Target, a dinitrogenase iron-molybdenum cofactor biosynthesis protein from Methanobacterium: MTLRVAVASSDGKFVNQHFGKATKFLIFDIEAEGKFEFVEVRNTAPSCVSYQQHDEEELIDTVDLLKDSRVVVVSQIGPGASQRVIDANMIPLMYPGFIEEALNEISLNLDKFE

Starting nanobody: QVQLQESGGGLVQPGGSLRLSCAASGFTDDISIIGWFRQAPGKEREFVAASLTDDNFPNYADSVKGRFTISTDNAKNTVYLQMNSLNSGDTAVYYCAAGGFDKTVRLNVDDMDYWGQGTQVTVSS

This is the structural model for those sequences.
Amino acid sequence: MTLRVAVASSDGKFVNQHFGKATKFLIFDIEAEGKFEFVEVRNTAPSCVSYQQHDEEELIDTVDLLKDSRVVVVSQIGPGASQRVIDANMIPLMYPGFIEEALNEISLNLDKFE
Amino acid sequence: QVQLQESGGGLVQPGGSLRLSCAASGFTDDISIIGWFRQAPGKEREFVAASLTDDNFPNYADSVKGRFTISTDNAKNTVYLQMNSLNSGDTAVYYCAAGGFDKTVRLNVDDMDYWGQGTQVTVSS
Repeated sequence: MTLRVAVASSDGKFVNQHFGKATKFLIFDIEAEGKFEFVEVRNTAPSCVSYQQHDEEELIDTVDLLKDSRVVVVSQIGPGASQRVIDANMIPLMYPGFIEEALNEISLNLDKFE
Repeated sequence: QVQLQESGGGLVQPGGSLRLSCAASGFTDDISIIGWFRQAPGKEREFVAASLTDDNFPNYADSVKGRFTISTDNAKNTVYLQMNSLNSGDTAVYYCAAGGFDKTVRLNVDDMDYWGQGTQVTVSS
């Protein structure tokens, strides 16, 4: 019915951030046939980025930030982070391009993301 | 520093239309949410409509869906609220607001960082 999607973007136009380095995630609720609705902006806490030992903690914090989403749309994601996203029952989707196009593609293929 | 200035309010008959404008300045870099809230006499300020500043991903309160349209003119740094089919329940001070700069921002009053001064919309027969 409604699919929640998180999109890594620094400009609100392009899917332009690597999962592990993203500072902002845009949350959308998607329905069929190109219908989607912007829900909110979520910011990764900058203080987590400043600790060397906490790089892996930042990854865990980011996954926890997004756990209510089914799909995480990013420009890039490494195999370790991808596995963490999958383990949290989310689908990592690499789609470097316009956000609107990514959302439309998901809306046309909802059955593949459930 | 972010500054927001509304204009376009006034007196209108039921069923009429108005377009509000919000001139926005001082935005420096990141994604932000910009939109409209309203406050009727004796009531709490409530969400009306919002979108991202550069992309037109609008969200609307249920009470205005289909009647109001938010839009942007990025060349003018201006956000508009087209209000059609107005009724007495739309009488309020309308505020432009912005947020999303350094925290999680939902579409509610408590999460907005900057506010305009407001513009009065009065719907009367």

The site centers on target strands carrying Lys24, Leu26, Phe28 and the stretch from Phe36 to Asn43. Beside them lie a loop, Ser10 to Gly12, and helical residues Ile99, Glu100 and Leu103. Numbering runs sequentially along each chain, without an antibody scheme.

All structures and effects here are computed rather than measured, with each outcome resting on how a prediction model scores the interface. The baseline is the best design so far, initially the starting nanobody, which the model cannot place with confidence.

## Variant 1: position 57

Arginine goes in place of Phe57 in the binder's CDR2, which has no reliable contacts yet. The variant scores below the baseline and is dropped. Its placement is also uncertain, so contacts cannot explain the difference.

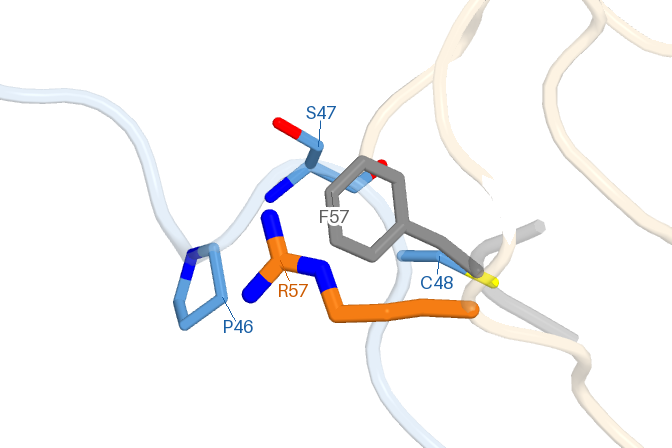
Arginine in place of Phe57 near target Pro46, Ser47 and Cys48, with the old binder overlaid on the new pose (old side chain gray, new orange, target residues blue). In every panel, a dashed line is a polar contact in that particular model; the description keeps to bonds found in a majority of the models.

## Variant 2: position 55

This variant has glycine in place of Asp55, another CDR2 residue without established contacts. Predicted binding is stronger, and it becomes the baseline. The binder now has a defined pose, although Gly55 makes no consistent contact with the target. Glycine may let the loop bend more favorably, or losing a negative charge may help against an acidic target.

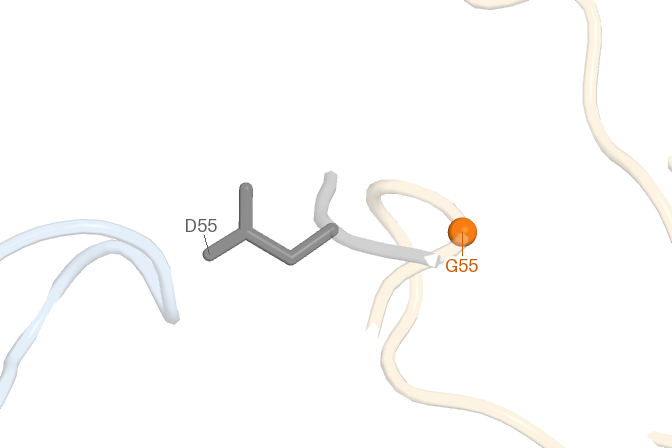
Glycine in place of Asp55, with the old binder overlaid on the new pose and no target residue near enough to draw.

## Variant 3: position 33

Phenylalanine is tried in place of Ile33, a CDR1 residue resting against the target's Phe38 and Val41. The replacement is predicted to be very damaging, and isoleucine stays. The model no longer settles on a pose, perhaps because the ring is too bulky for this spot.

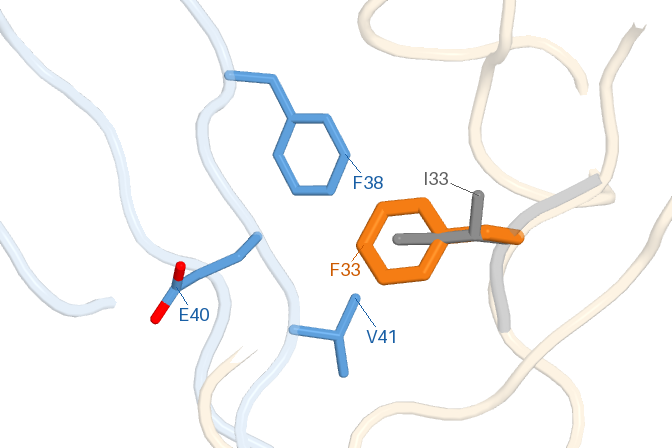
Phenylalanine in place of Ile33, overlaid on the earlier pose beside target Phe38, Glu40 and Val41.

## Variant 4: position 33

Next comes glutamine in place of Ile33, at the same contact with target Phe38 and Val41. It scores far below the baseline and is discarded. Again there is no dependable pose. A polar amide is a poor partner for hydrophobic side chains, and together the two replacements suggest a need for compact, nonpolar packing.

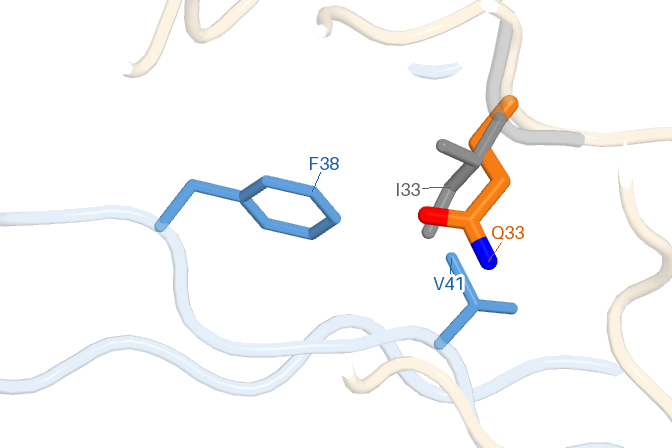
Glutamine in place of Ile33, overlaid on the earlier pose beside target Phe38 and Val41.

## Variant 5: position 104

In CDR3, leucine goes in place of Thr104, which lies against the target's Glu40 and Arg42. Predicted binding is much weaker, so threonine remains. The variant cannot be placed reliably. Leucine is larger and lacks a hydroxyl, and either difference could matter between these charged side chains.

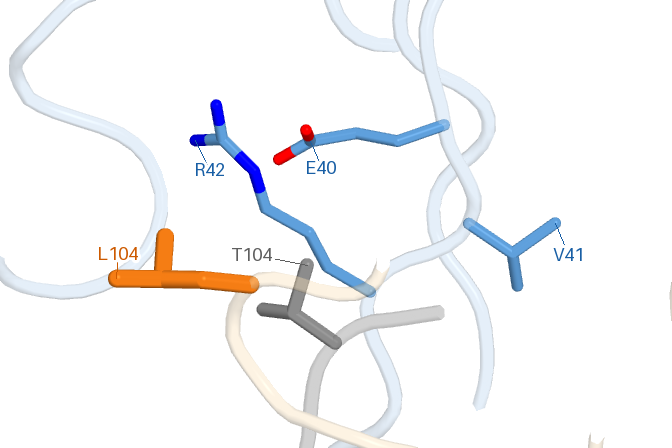
Leucine in place of Thr104, overlaid on the earlier pose beside target Glu40, Val41 and Arg42.

## Variant 6: position 57

Serine is tried in place of the binder's Phe57, whose ring now nestles against target Phe28, Phe36, Phe38, Ile99 and Glu100. The score falls far below the baseline, which stands. The pose becomes uncertain, probably because a small polar side chain leaves this largely hydrophobic pocket unfilled.

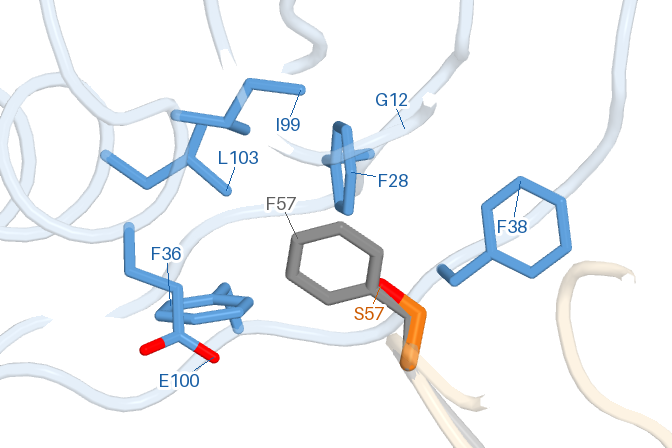
Serine in place of Phe57, overlaid on the earlier pose among target residues including Phe28, Phe36, Phe38 and Ile99.

## Variant 7: position 102

This variant carries glutamate in place of Asp102, a CDR3 residue that only grazes the target's Asn43. The replacement is predicted to be tolerated, scoring about level with the baseline, and is not adopted. Glutamate brushes Asn43 just as lightly. With the charge preserved and little contact at stake, the extra length seems unimportant.

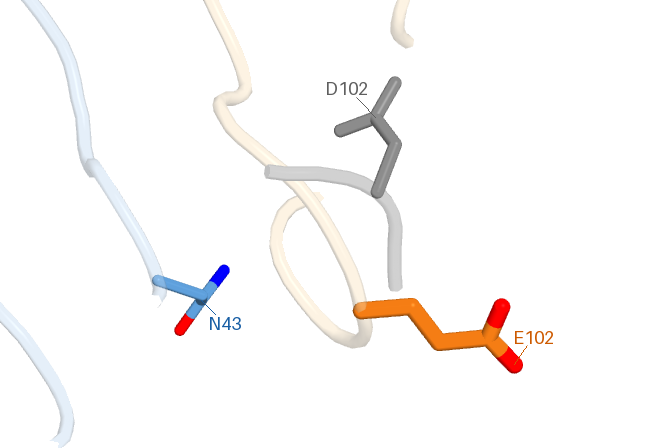
Glutamate in place of Asp102, beside target Asn43.

## Variant 8: position 54

Alanine goes in place of Asp54 in CDR2, which lightly touches the target's Asp11, Gly12 and Lys13. The variant scores above the baseline and takes over, keeping Gly55. Ala54 has no persistent target contact, but the backbone of binder Phe101 gains a hydrogen bond to target Lys24. Removing a carboxylate near Asp11 may relieve repulsion and let the binder settle better.

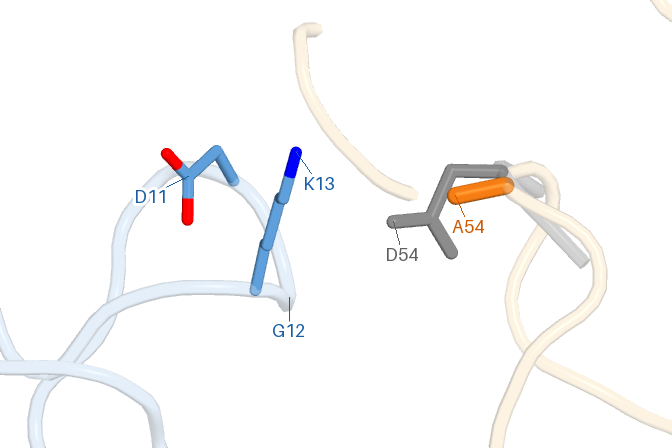
Alanine in place of Asp54, near target Asp11, Gly12 and Lys13.

## Variant 9: position 104

Valine is tested in place of the binder's Thr104, which in this baseline leans on target Arg42. Predicted binding is far weaker, and the variant is set aside.

Val104 packs against target Glu40 and Arg42, and binder Lys103 gains a backbone-to-backbone hydrogen bond with target Asn43. However, the bond from binder Phe101 to target Lys24 disappears. Valine nearly matches threonine in shape, so the hydroxyl probably matters, perhaps by positioning CDR3.

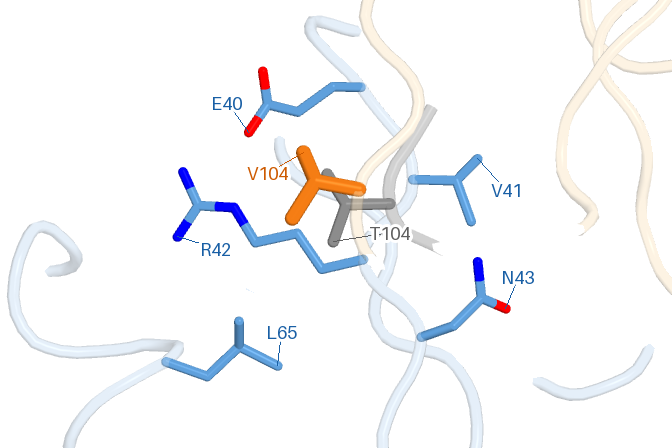
Valine in place of Thr104, beside target Glu40, Val41, Arg42 and Asn43.

## Variant 10: position 52

Here valine stands in place of Leu52, a CDR2 residue touching the target's Gly12, Leu26 and Phe38. It scores below the baseline, and leucine is retained. Val52 reaches only Phe38. Binder Ile31 picks up contact with target Ser9, while binder Asn56 loses its hydrogen bond to the target's Gly12 backbone. Valine seems too short to span this patch.

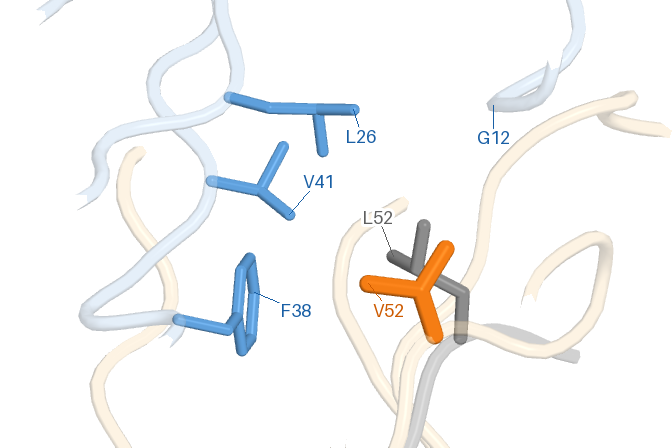
Valine in place of Leu52, with target Gly12, Leu26, Phe38 and Val41.

## Variant 11: position 104

Aspartate goes in place of the binder's Thr104, next to its packing partner, target Arg42. This is predicted to be strongly damaging, and the baseline holds.

Asp104 hydrogen-bonds to the target's Asn43 backbone but forms no salt bridge with Arg42. Elsewhere, binder Phe57 trades contact with target Phe38 for Leu103, and binder Asn56 loses its bond to target Gly12. Polarity alone appears insufficient, and a negative charge may sit badly near the target's Glu40.

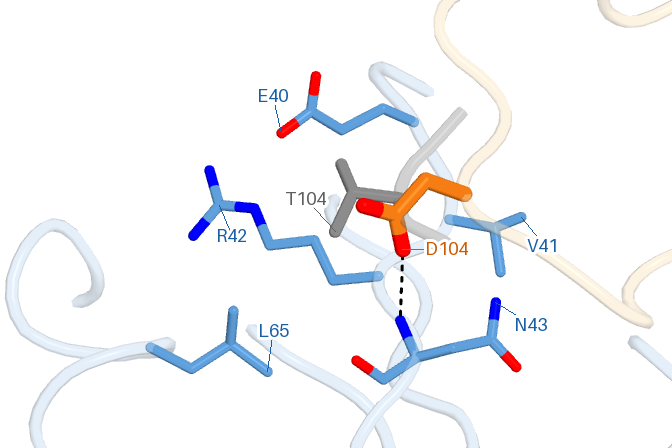
Aspartate in place of Thr104, beside target Glu40, Val41, Arg42 and Asn43.

## Variant 12: position 54

Leucine is tried in place of the binder's Ala54, which has no lasting contact with the target. The replacement is predicted to be advantageous and joins Gly55 in the new baseline. Leu54 packs against target Asp11, although binder Asn56 gives up its hydrogen bond to target Gly12. Leucine probably adds contact with this loop without restoring the original negative charge.

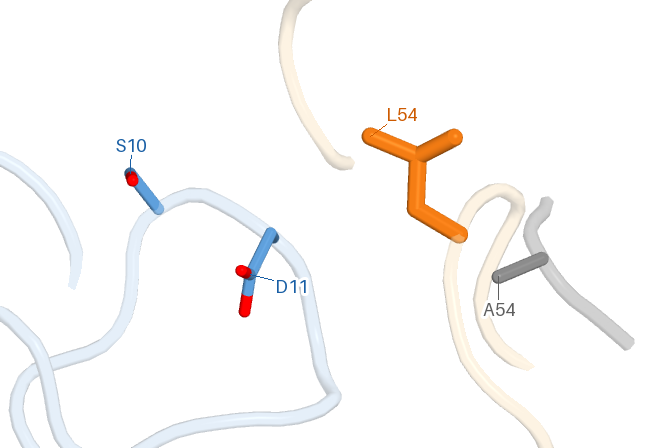
Leucine in place of Ala54, beside target Ser10 and Asp11.

## Variant 13: position 101

This variant has leucine in place of Phe101, a CDR3 residue whose backbone hydrogen-bonds to target Lys24. It scores well below the baseline, a large drop, and is rejected. The backbone bond survives, so the contacts do not explain the result. The ring might support the loop's own shape.

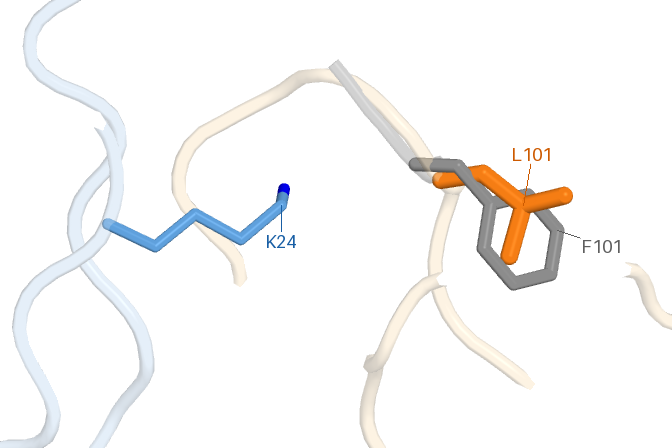
Leucine in place of Phe101, beside target Lys24.

## Variant 14: position 52

Tryptophan goes in place of the binder's Leu52, now seated on target Leu26 and Phe38. Predicted binding is much weaker, so leucine stays. No reliable pose emerges. With valine apparently too short and tryptophan probably too large, this patch seems to select for size as well as hydrophobicity.

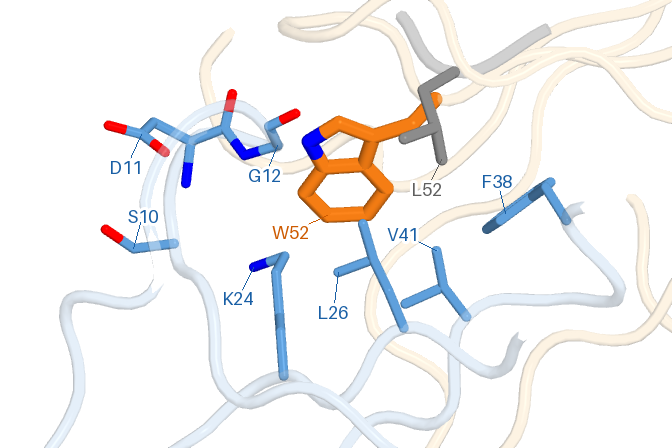
Tryptophan in place of Leu52, among target residues including Gly12, Lys24, Leu26, Phe38 and Val41.

## Variant 15: position 105

Threonine is tested in place of Val105 in CDR3, which shares a backbone-to-backbone hydrogen bond with target Val41. The variant scores below the baseline and is not kept.

That bond persists, but other contacts shift. Binder Ile31 meets target Gly12, and the backbone of binder Gly100 bonds to target Lys24. Binder Phe57 exchanges target Phe38 for Glu100, and binder Asp102 loses its backbone bond to target Asn43. A hydroxyl where a methyl was may disturb how the binder sits.

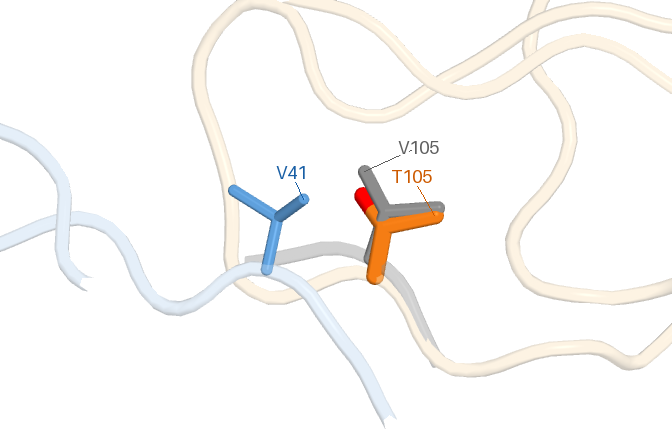
Threonine in place of Val105, beside target Val41.

## Variant 16: position 104

Leucine in place of binder Thr104 is tried on the present baseline, where threonine both packs against target Arg42 and hydrogen-bonds to the target's Asn43 backbone. Once more it scores far below the baseline and is dropped. The pose is unresolved. Leucine's side chain cannot hydrogen-bond, and across the replacements here only threonine is at once small, polar and uncharged.

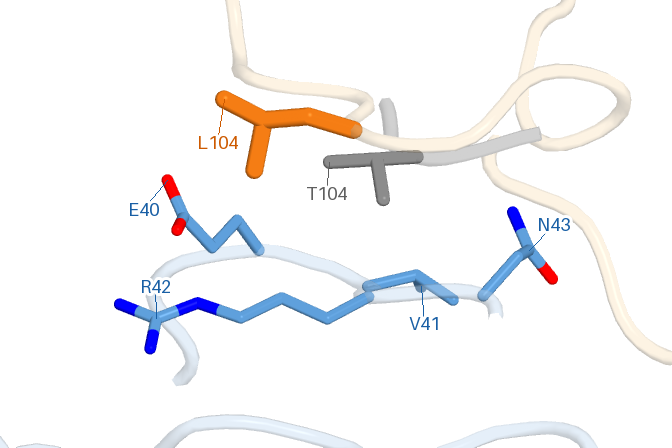
Leucine in place of Thr104, shown with target Glu40, Val41, Arg42 and Asn43.

## Variant 17: position 57

Isoleucine goes in place of the binder's Phe57, which sits among target Phe28, Phe36, Phe38 and Ile99. The replacement is predicted to be severely damaging, and phenylalanine remains. The model cannot position this variant with confidence. Since arginine and serine also score lower, the pocket likely favors a flat aromatic ring, with hydrophobicity alone not enough.

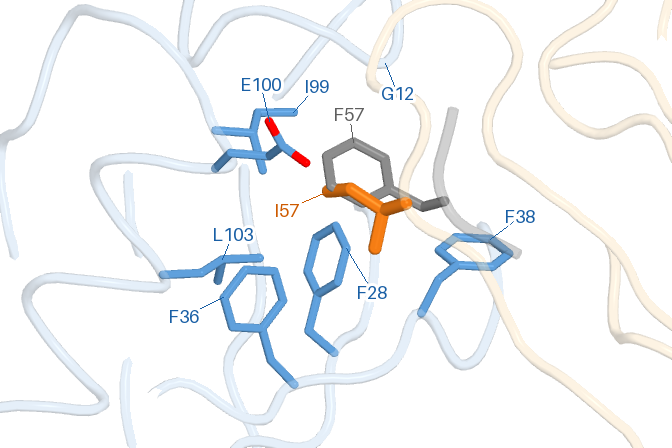
Isoleucine in place of Phe57, among target residues including Phe28, Phe36, Phe38 and Ile99.

## The final design

Variant 12 is the best overall, with leucine in place of the original Asp54 and glycine in place of Asp55. It scores far above the start, and its predicted interface is moderately confident.

Final sequence: QVQLQESGGGLVQPGGSLRLSCAASGFTDDISIIGWFRQAPGKEREFVAASLTLGNFPNYADSVKGRFTISTDNAKNTVYLQMNSLNSGDTAVYYCAAGGFDKTVRLNVDDMDYWGQGTQVTVSS

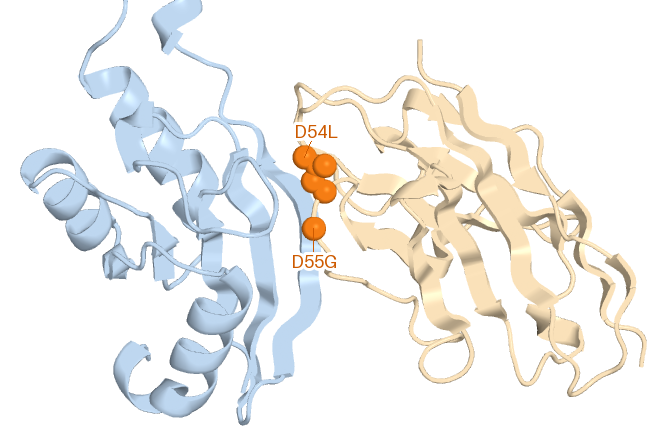
The whole final complex, with the target pale blue, the binder pale orange and side chains that differ from the start as orange spheres.

## What this target wants

The predictions favor closely fitted hydrophobic side chains on the target's strands. Binder position 57 prefers phenylalanine against target Phe28, Phe36, Phe38 and Ile99. Leucine suits position 52 over target Leu26 and Phe38, and isoleucine suits position 33 over target Phe38 and Val41.

CDR3 runs along the target's Val41 to Asn43, hydrogen-bonding through binder Asp102, Thr104 and Val105. The favored residues are small, neutral, polar threonine at 104, nonpolar valine at 105 and phenylalanine at 101, while 102 accepts either acid. In CDR2, the predictions prefer uncharged residues: leucine at 54, against target Asp11, and glycine at 55.

Other modelled contacts remain untested by replacement. Binder Asp30 and Lys65 form salt bridges with target Lys24 and Glu37, respectively. Binder Ile31 engages target Lys24 and Leu26, binder Asn59 hydrogen-bonds to target Glu37 and the Phe38 backbone, and binder Arg106 lies against target Glu40.

The predictions argue against aspartate at binder positions 54, 55 and 104, bulky rings at 33 and 52, a shorter side chain at 52, and polar residues at 33, 57 and 105. Even conservative replacements, such as valine at 104 or leucine at 101, are predicted to weaken binding greatly.